The starting design is an antibody Fv modelled against a DUF4440 domain-containing protein from Rotaria.

Target sequence: MAETHKKIVQQFVQALDAHHLHDLDNVLEHYVEKIEHSDIVFKNIDEAREYYFKEHQAHPSAEWKIIEFQQDDQYNDTLTARVSYNHHIYHTTYTFSSGGKIEKIHSVPEHHHNT

Starting design: VH: EVQLQESGPSLVKPSQTLSLTCSVTGDKVRNYGWSWIRKFPGNKLEYMGYIDRKGETVYHPSLKSRISITRDTSKNQHYLQLSSVTTEDTATYYCANYEGQYWGEGTLVTVSA VL: DIVLTQSPATLSVTPGDSVSLSCRASQSVGSNLHWYQQKSHESPRLLIKYATMLMSGIPSRFSGSGSGTDFTLSINSVETEDFGMYFCQQSKTSISTFGGGTKLEIK

Numbering is sequential along each chain. The prefixes H: and L: mark the binder's heavy and light chains, and unprefixed residues, such as the histidine H20, belong to the target. All structures and effects are computed predictions, not measurements.

The binder sits on a largely helical surface. CDR-H1 covers the loop at P60 and S61, CDR-H2 meets D17 and H20, and CDR-H3 and CDR-L2 converge on F53. CDR-L1 reaches D46 and R49, while L:K92 pairs with D25. Each candidate modifies the template, the best design so far.

## Candidate 1

H:D27E lengthens a CDR-H1 aspartate that grazes P60. Should this edit be made, predicted recognition of the target stays about the same. The glutamate rests against P60, H:N31 gains a backbone hydrogen bond with H56, and H:E99 engages H19 as H:R53 leaves it. These shifts bring no net benefit, and the template stands.

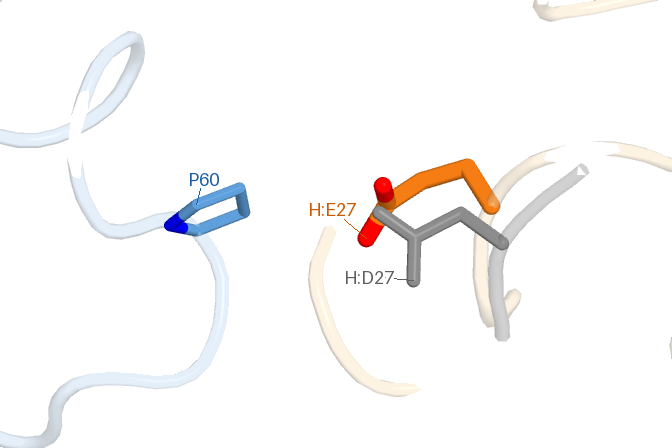
H:D27E beside P60, with the old side chain gray, the new one orange and target residues blue. Only one of the repeated predictions is pictured each time, with dashes for its possible hydrogen bonds; the text follows the consensus of the predictions, so the two can differ.

## Candidate 2

H:N31E+L:S94T alters an asparagine lying against P60 and S61 and a CDR-L3 serine brushing H22. After these edits, the binder is predicted to hold the target far more loosely than the template does. No reliable pose emerges. A longer, charged residue may fit poorly against the P60 loop, but neither edit is isolated.

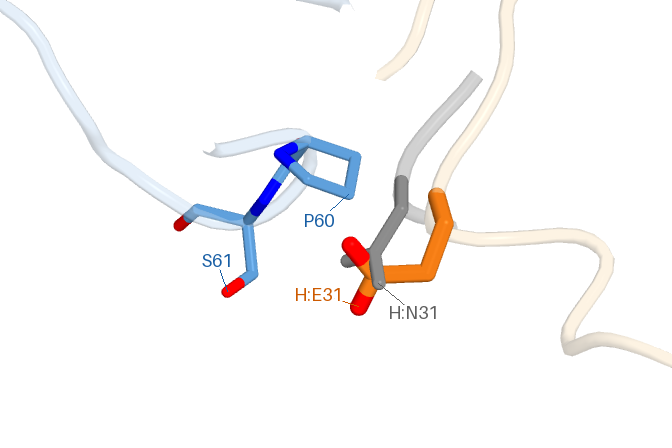
H:N31E with P60 and S61.

## Candidate 3

H:Y50H+H:Y98N replaces two tyrosines that contact H20, the latter also hydrogen-bonding to H22. According to the structural model, binding is essentially unaffected. Neither replacement keeps a steady contact, while H:N31 gains the bond with H56. Both tyrosines appear dispensable here, but the template is retained.

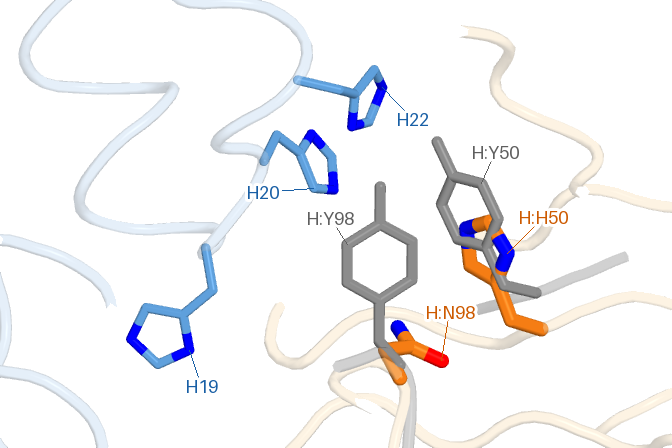
H:Y98N+H:Y50H with H19, H20 and H22.

## Candidate 4

H:D52V changes a CDR-H2 aspartate that rests against H20. Should it be made, predicted recognition deteriorates sharply. The model cannot place the binder with confidence. A branched, nonpolar side chain probably suits this histidine poorly, or disturbs the loop carrying H:R53 and H:K54.

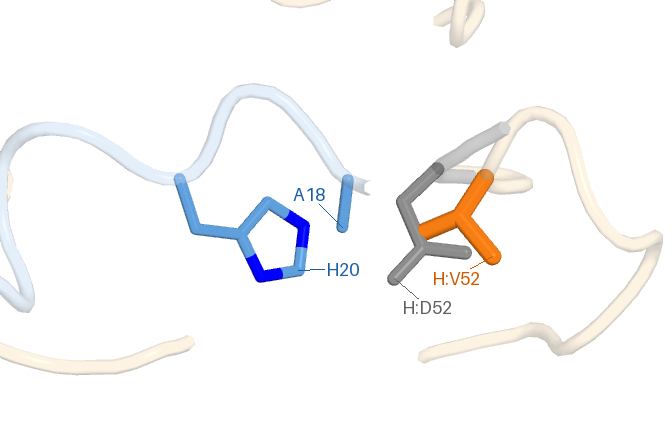
H:D52V with A18 and H20.

## Candidate 5

H:D27I puts a hydrophobic residue in place of the aspartate at the edge of P60. After this edit, the binder is expected to hold on about as tightly as the template, which stays. The isoleucine makes no lasting contact, and the H:N31 bond with H56 reappears. With glutamate also neutral, this position seems peripheral.

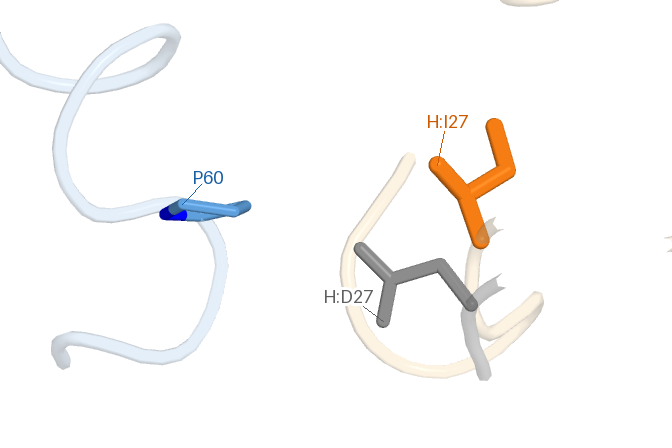
H:D27I beside P60.

## Candidate 6

H:Y98Q+H:Q101T+L:G30K changes the tyrosine at H20 and H22, a glutamine against F53 and Q57, and a CDR-L1 glycine with no steady contact. In the structural model, the combination increases binding, and it becomes the template. H:Q98 only skims H20, H:T101 keeps F53, and L:K30 takes over the D25 salt bridge from L:K92. The new lysine may be better placed for that acid, though the gain belongs to the edits jointly.

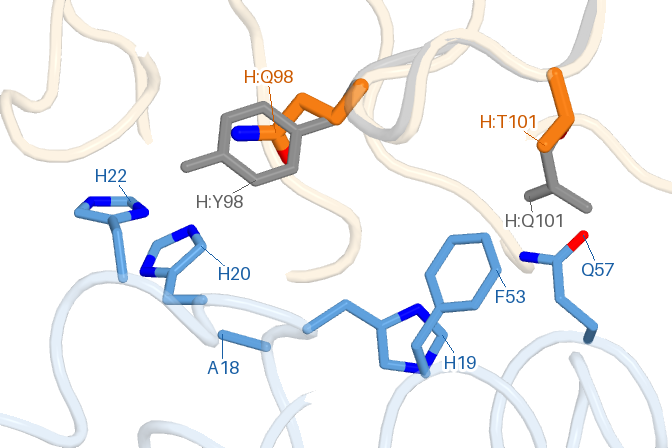
H:Y98Q+H:Q101T with A18, H19, H20, H22, F53 and Q57.

## Candidate 7

H:N31Q+H:T101S+L:Y50S alters the asparagine at P60 and S61, the threonine at F53, and a CDR-L2 tyrosine spanning R49, E50 and F53. Should these edits be made, predicted recognition falls steeply. The pose becomes uncertain. Serine cannot cover the helix face as an aromatic ring does, a plausible cause, although H:N31Q and H:T101S may also contribute.

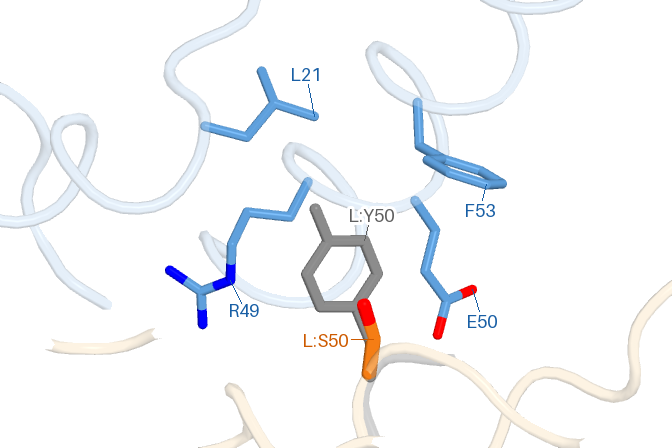
L:Y50S, laid onto the earlier design's pose, with L21, R49, E50 and F53.

## Candidate 8

H:R53M+L:K30T+L:M55I replaces the lysine paired with D25, a methionine against F53, and a CDR-H2 arginine. That arginine forms a salt bridge with D17, hydrogen-bonds to the backbone of D17, P60 and A62, and touches A18 and H19. After the edits, the modelled hold is looser than the template's. H:M53 contacts only H56, L:T30 grazes D25 and R49, and L:I55 keeps F53. Losing the charge pairs and backbone bonds is the likely cost.

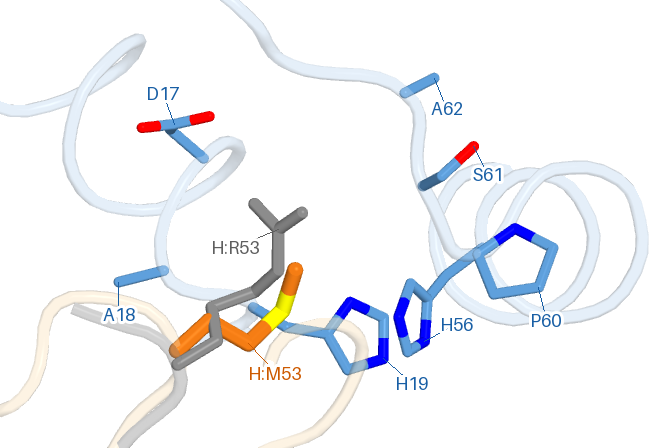
H:R53M with D17, A18, H19, H56, P60, S61 and A62.

## Candidate 9

H:V58Y enlarges a CDR-H2 valine that has no steady target contact. According to the structural model, this increases binding, and the edit is carried forward. The tyrosine lies against H20. Its ring probably supplies the reach and flat surface that valine lacks.

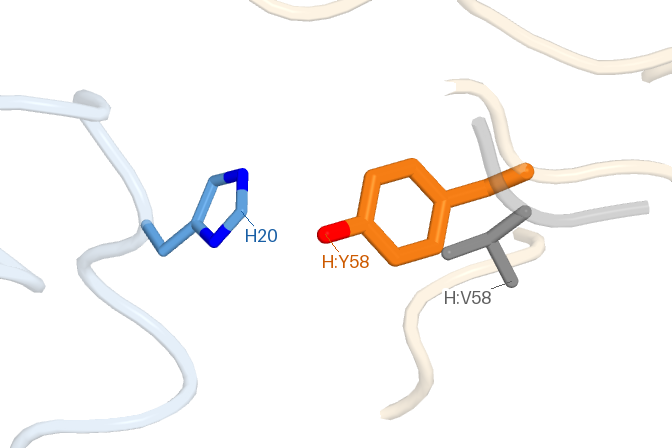
H:V58Y beside H20.

## Candidate 10

L:N32L+L:S94Y changes a CDR-L1 asparagine against R49 and the serine at the fringe of H22. Should both be made, predicted recognition deteriorates greatly. No dependable pose is found. Tyrosine may be too bulky near H22, but this pair alone cannot separate the two effects.

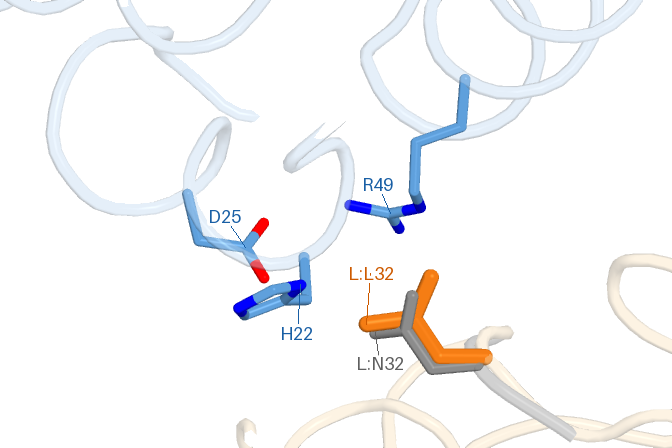
L:N32L, laid onto the earlier design's pose, with H22, D25 and R49.

## Candidate 11

H:Y50S+H:D52T+L:S31R replaces a tyrosine now only skimming H20 and H22, the aspartate now hydrogen-bonded to H20, and a serine hydrogen-bonded to D46 and R49. After these edits, the predicted hold is far looser than the template's. H:S50 makes no steady contact, H:T52 touches H20 without the bond, and H:R53 loses A18. L:R31 forms salt bridges with D46 and E50, which apparently do not compensate for the lost hydrogen bonds. Like valine, threonine puts a branched side chain at H:52.

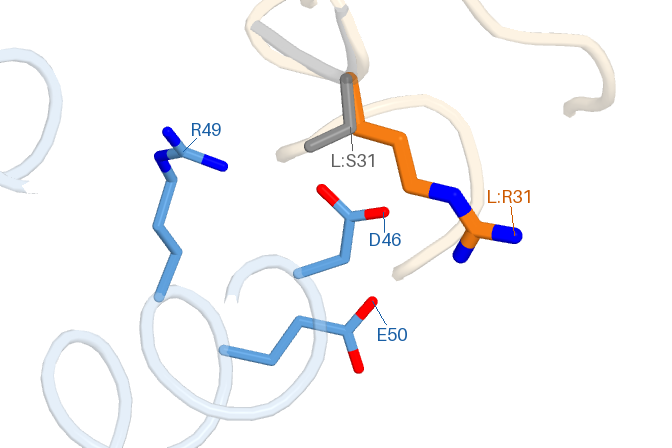
L:S31R with D46, R49 and E50.

## Candidate 12

H:E56K+L:N32L reverses the charge of a CDR-H2 residue with no steady contact and again replaces the asparagine against R49. The structural model predicts increased binding, and this becomes the template. L:L32 touches both H22 and R49, plausibly fitting against the ring and the arginine's aliphatic stem. H:K56 stays out of contact, so the contacts do not explain any share it has. Leucine's success here points to L:S94Y as the likelier liability in candidate 10.

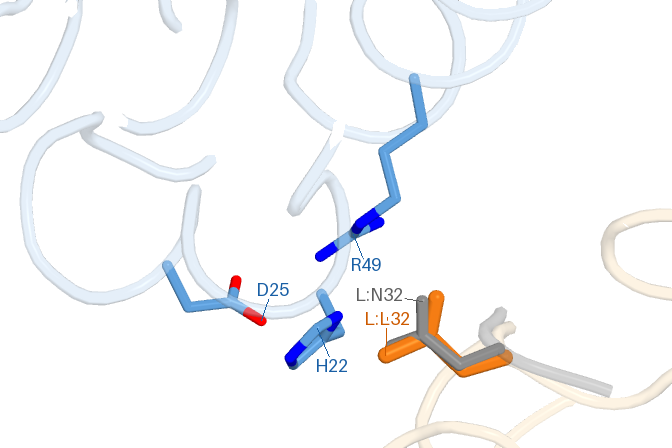
L:N32L with H22, D25 and R49.

## Candidate 13

L:K49Y exchanges a framework lysine that lies against F53. Should this edit be made, predicted recognition deteriorates. The tyrosine still meets F53, but L:M53 loses that contact and L:S31 loses its hydrogen bond to R49. The rigid ring may displace neighbours that a flexible lysine accommodates.

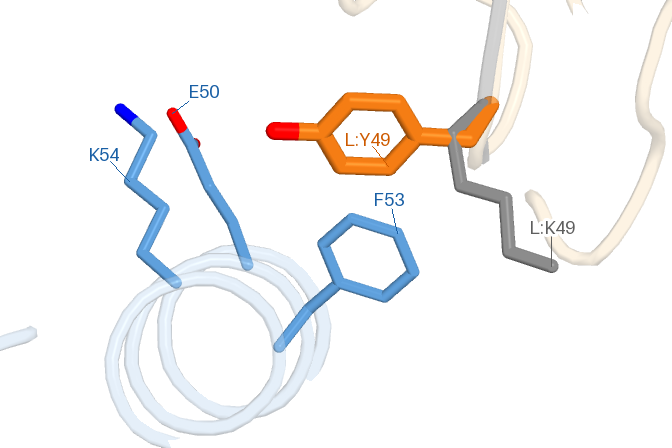
L:K49Y with E50, F53 and K54.

## Candidate 14

H:N31D+L:K30L+L:Y50N changes the asparagine at H56, P60 and S61, the lysine paired with D25, and the tyrosine over R49, E50 and F53. After these edits, the binder is expected to hold on far more loosely than the template. Its placement is unreliable. Leucine cannot form the salt bridge and asparagine lacks the ring, but the loss cannot be assigned to any one edit.

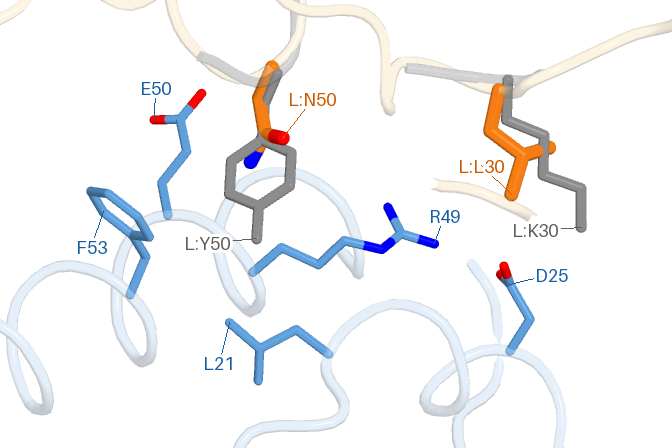
L:Y50N+L:K30L, laid onto the earlier design's pose, with L21, D25, R49, E50 and F53.

## Candidate 15

H:R30G+H:Y32F+H:Y50L alters an arginine brushing E63, a tyrosine against H56 and P60, and the tyrosine skimming H20 and H22. According to the structural model, binding decreases greatly. No pose is convincing. The modest contacts at stake do not explain so large a drop; glycine may loosen CDR-H1.

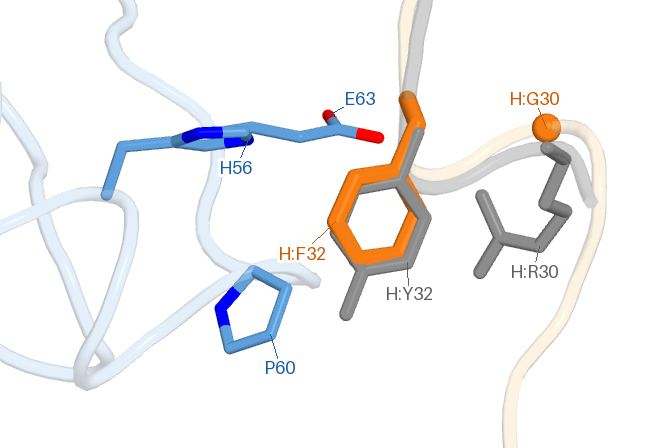
H:Y32F+H:R30G, laid onto the earlier design's pose, with H56, P60 and E63.

## Candidate 16

H:R53Y+H:E99S+L:K30H replaces the arginine linking D17 to the P60 loop, a CDR-H3 glutamate that touches F53 and hydrogen-bonds to H56, and the lysine at D25. Should these edits be made, predicted recognition is far poorer. The model settles on no trustworthy pose. As in candidate 8, removing the positive partners of D17 and D25 together is a likely factor.

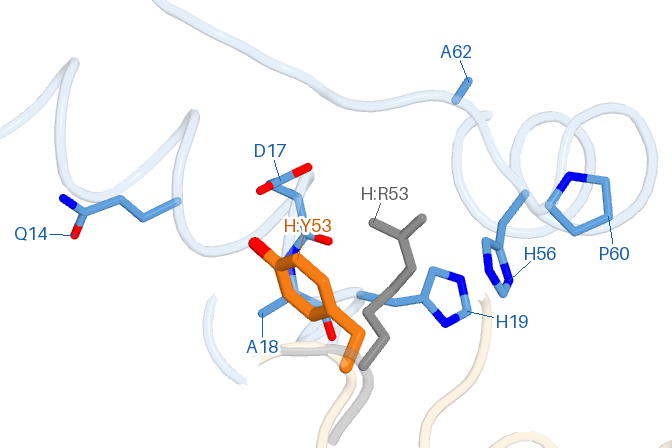
H:R53Y, laid onto the earlier design's pose, with Q14, D17, A18, H19, H56, P60 and A62.

## Candidate 17

L:Y50T+L:M55V shortens the tyrosine across R49, E50 and F53 and the methionine against F53. After these edits, the modelled hold is far looser than the template's. The pose is again poorly defined. Both smaller side chains probably leave F53 less covered, and removal of L:Y50 recurs from candidates 7 and 14.

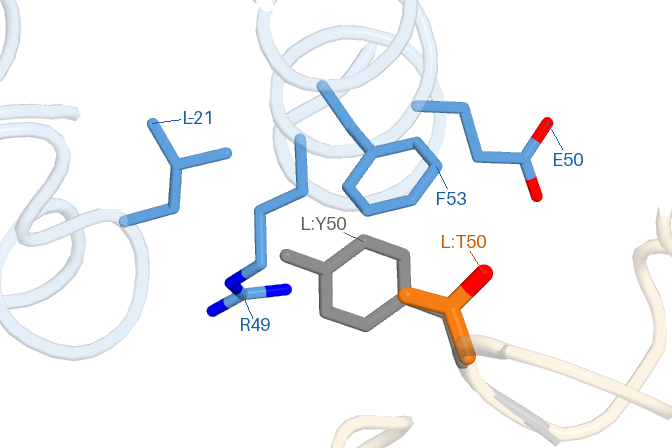
L:Y50T, laid onto the earlier design's pose, with L21, R49, E50 and F53.

## Final design and target preferences

The overall best is candidate 12, carrying H:E56K+H:V58Y+H:Y98Q+H:Q101T+L:G30K+L:N32L. Its interface is modelled with confidence, and its predicted binding is far better than that of the starting design.

Final design: VH: EVQLQESGPSLVKPSQTLSLTCSVTGDKVRNYGWSWIRKFPGNKLEYMGYIDRKGKTYYHPSLKSRISITRDTSKNQHYLQLSSVTTEDTATYYCANQEGTYWGEGTLVTVSA VL: DIVLTQSPATLSVTPGDSVSLSCRASQSVKSLLHWYQQKSHESPRLLIKYATMLMSGIPSRFSGSGSGTDFTLSINSVETEDFGMYFCQQSKTSISTFGGGTKLEIK

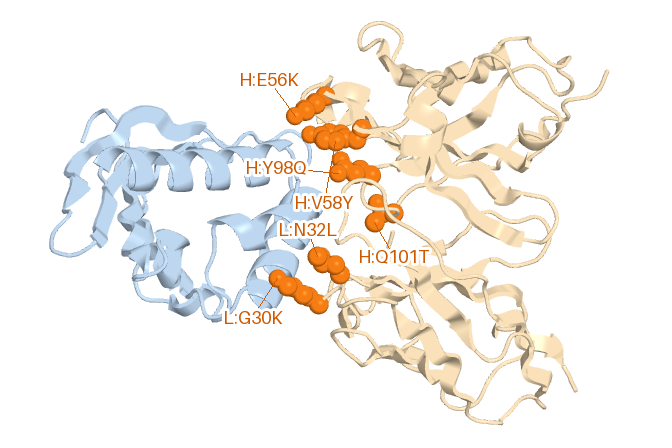
The final complex, with the target pale blue, the binder pale orange and side chains that differ from the start as orange spheres.

The predictions favor long, positive side chains facing the target's acids: H:R53 and H:K54 at D17, and L:K30 at D25. Arginine at H:53 also bonds to the backbone of the P60 loop, which H:N31 and H:Y32 cover. H20 is best served by aspartate at H:52 and tyrosine at H:58, both supported by single edits.

Around F53, the predictions favor the ring of L:Y50 among the flexible L:K49, L:M53 and L:M55, with H:E99 also bonding to H56. A small hydrogen-bonding residue at L:31 suits D46 and R49, and leucine at L:32 suits H22 and R49. H:27 tolerates both acidic and hydrophobic residues.

The clearest edits to avoid are H:D52V and L:K49Y. Replacing H:N31, H:R53 or L:Y50, removing the lysine at L:30, or enlarging L:S94 also consistently accompanies weaker predicted binding, though that evidence comes only from combined edits.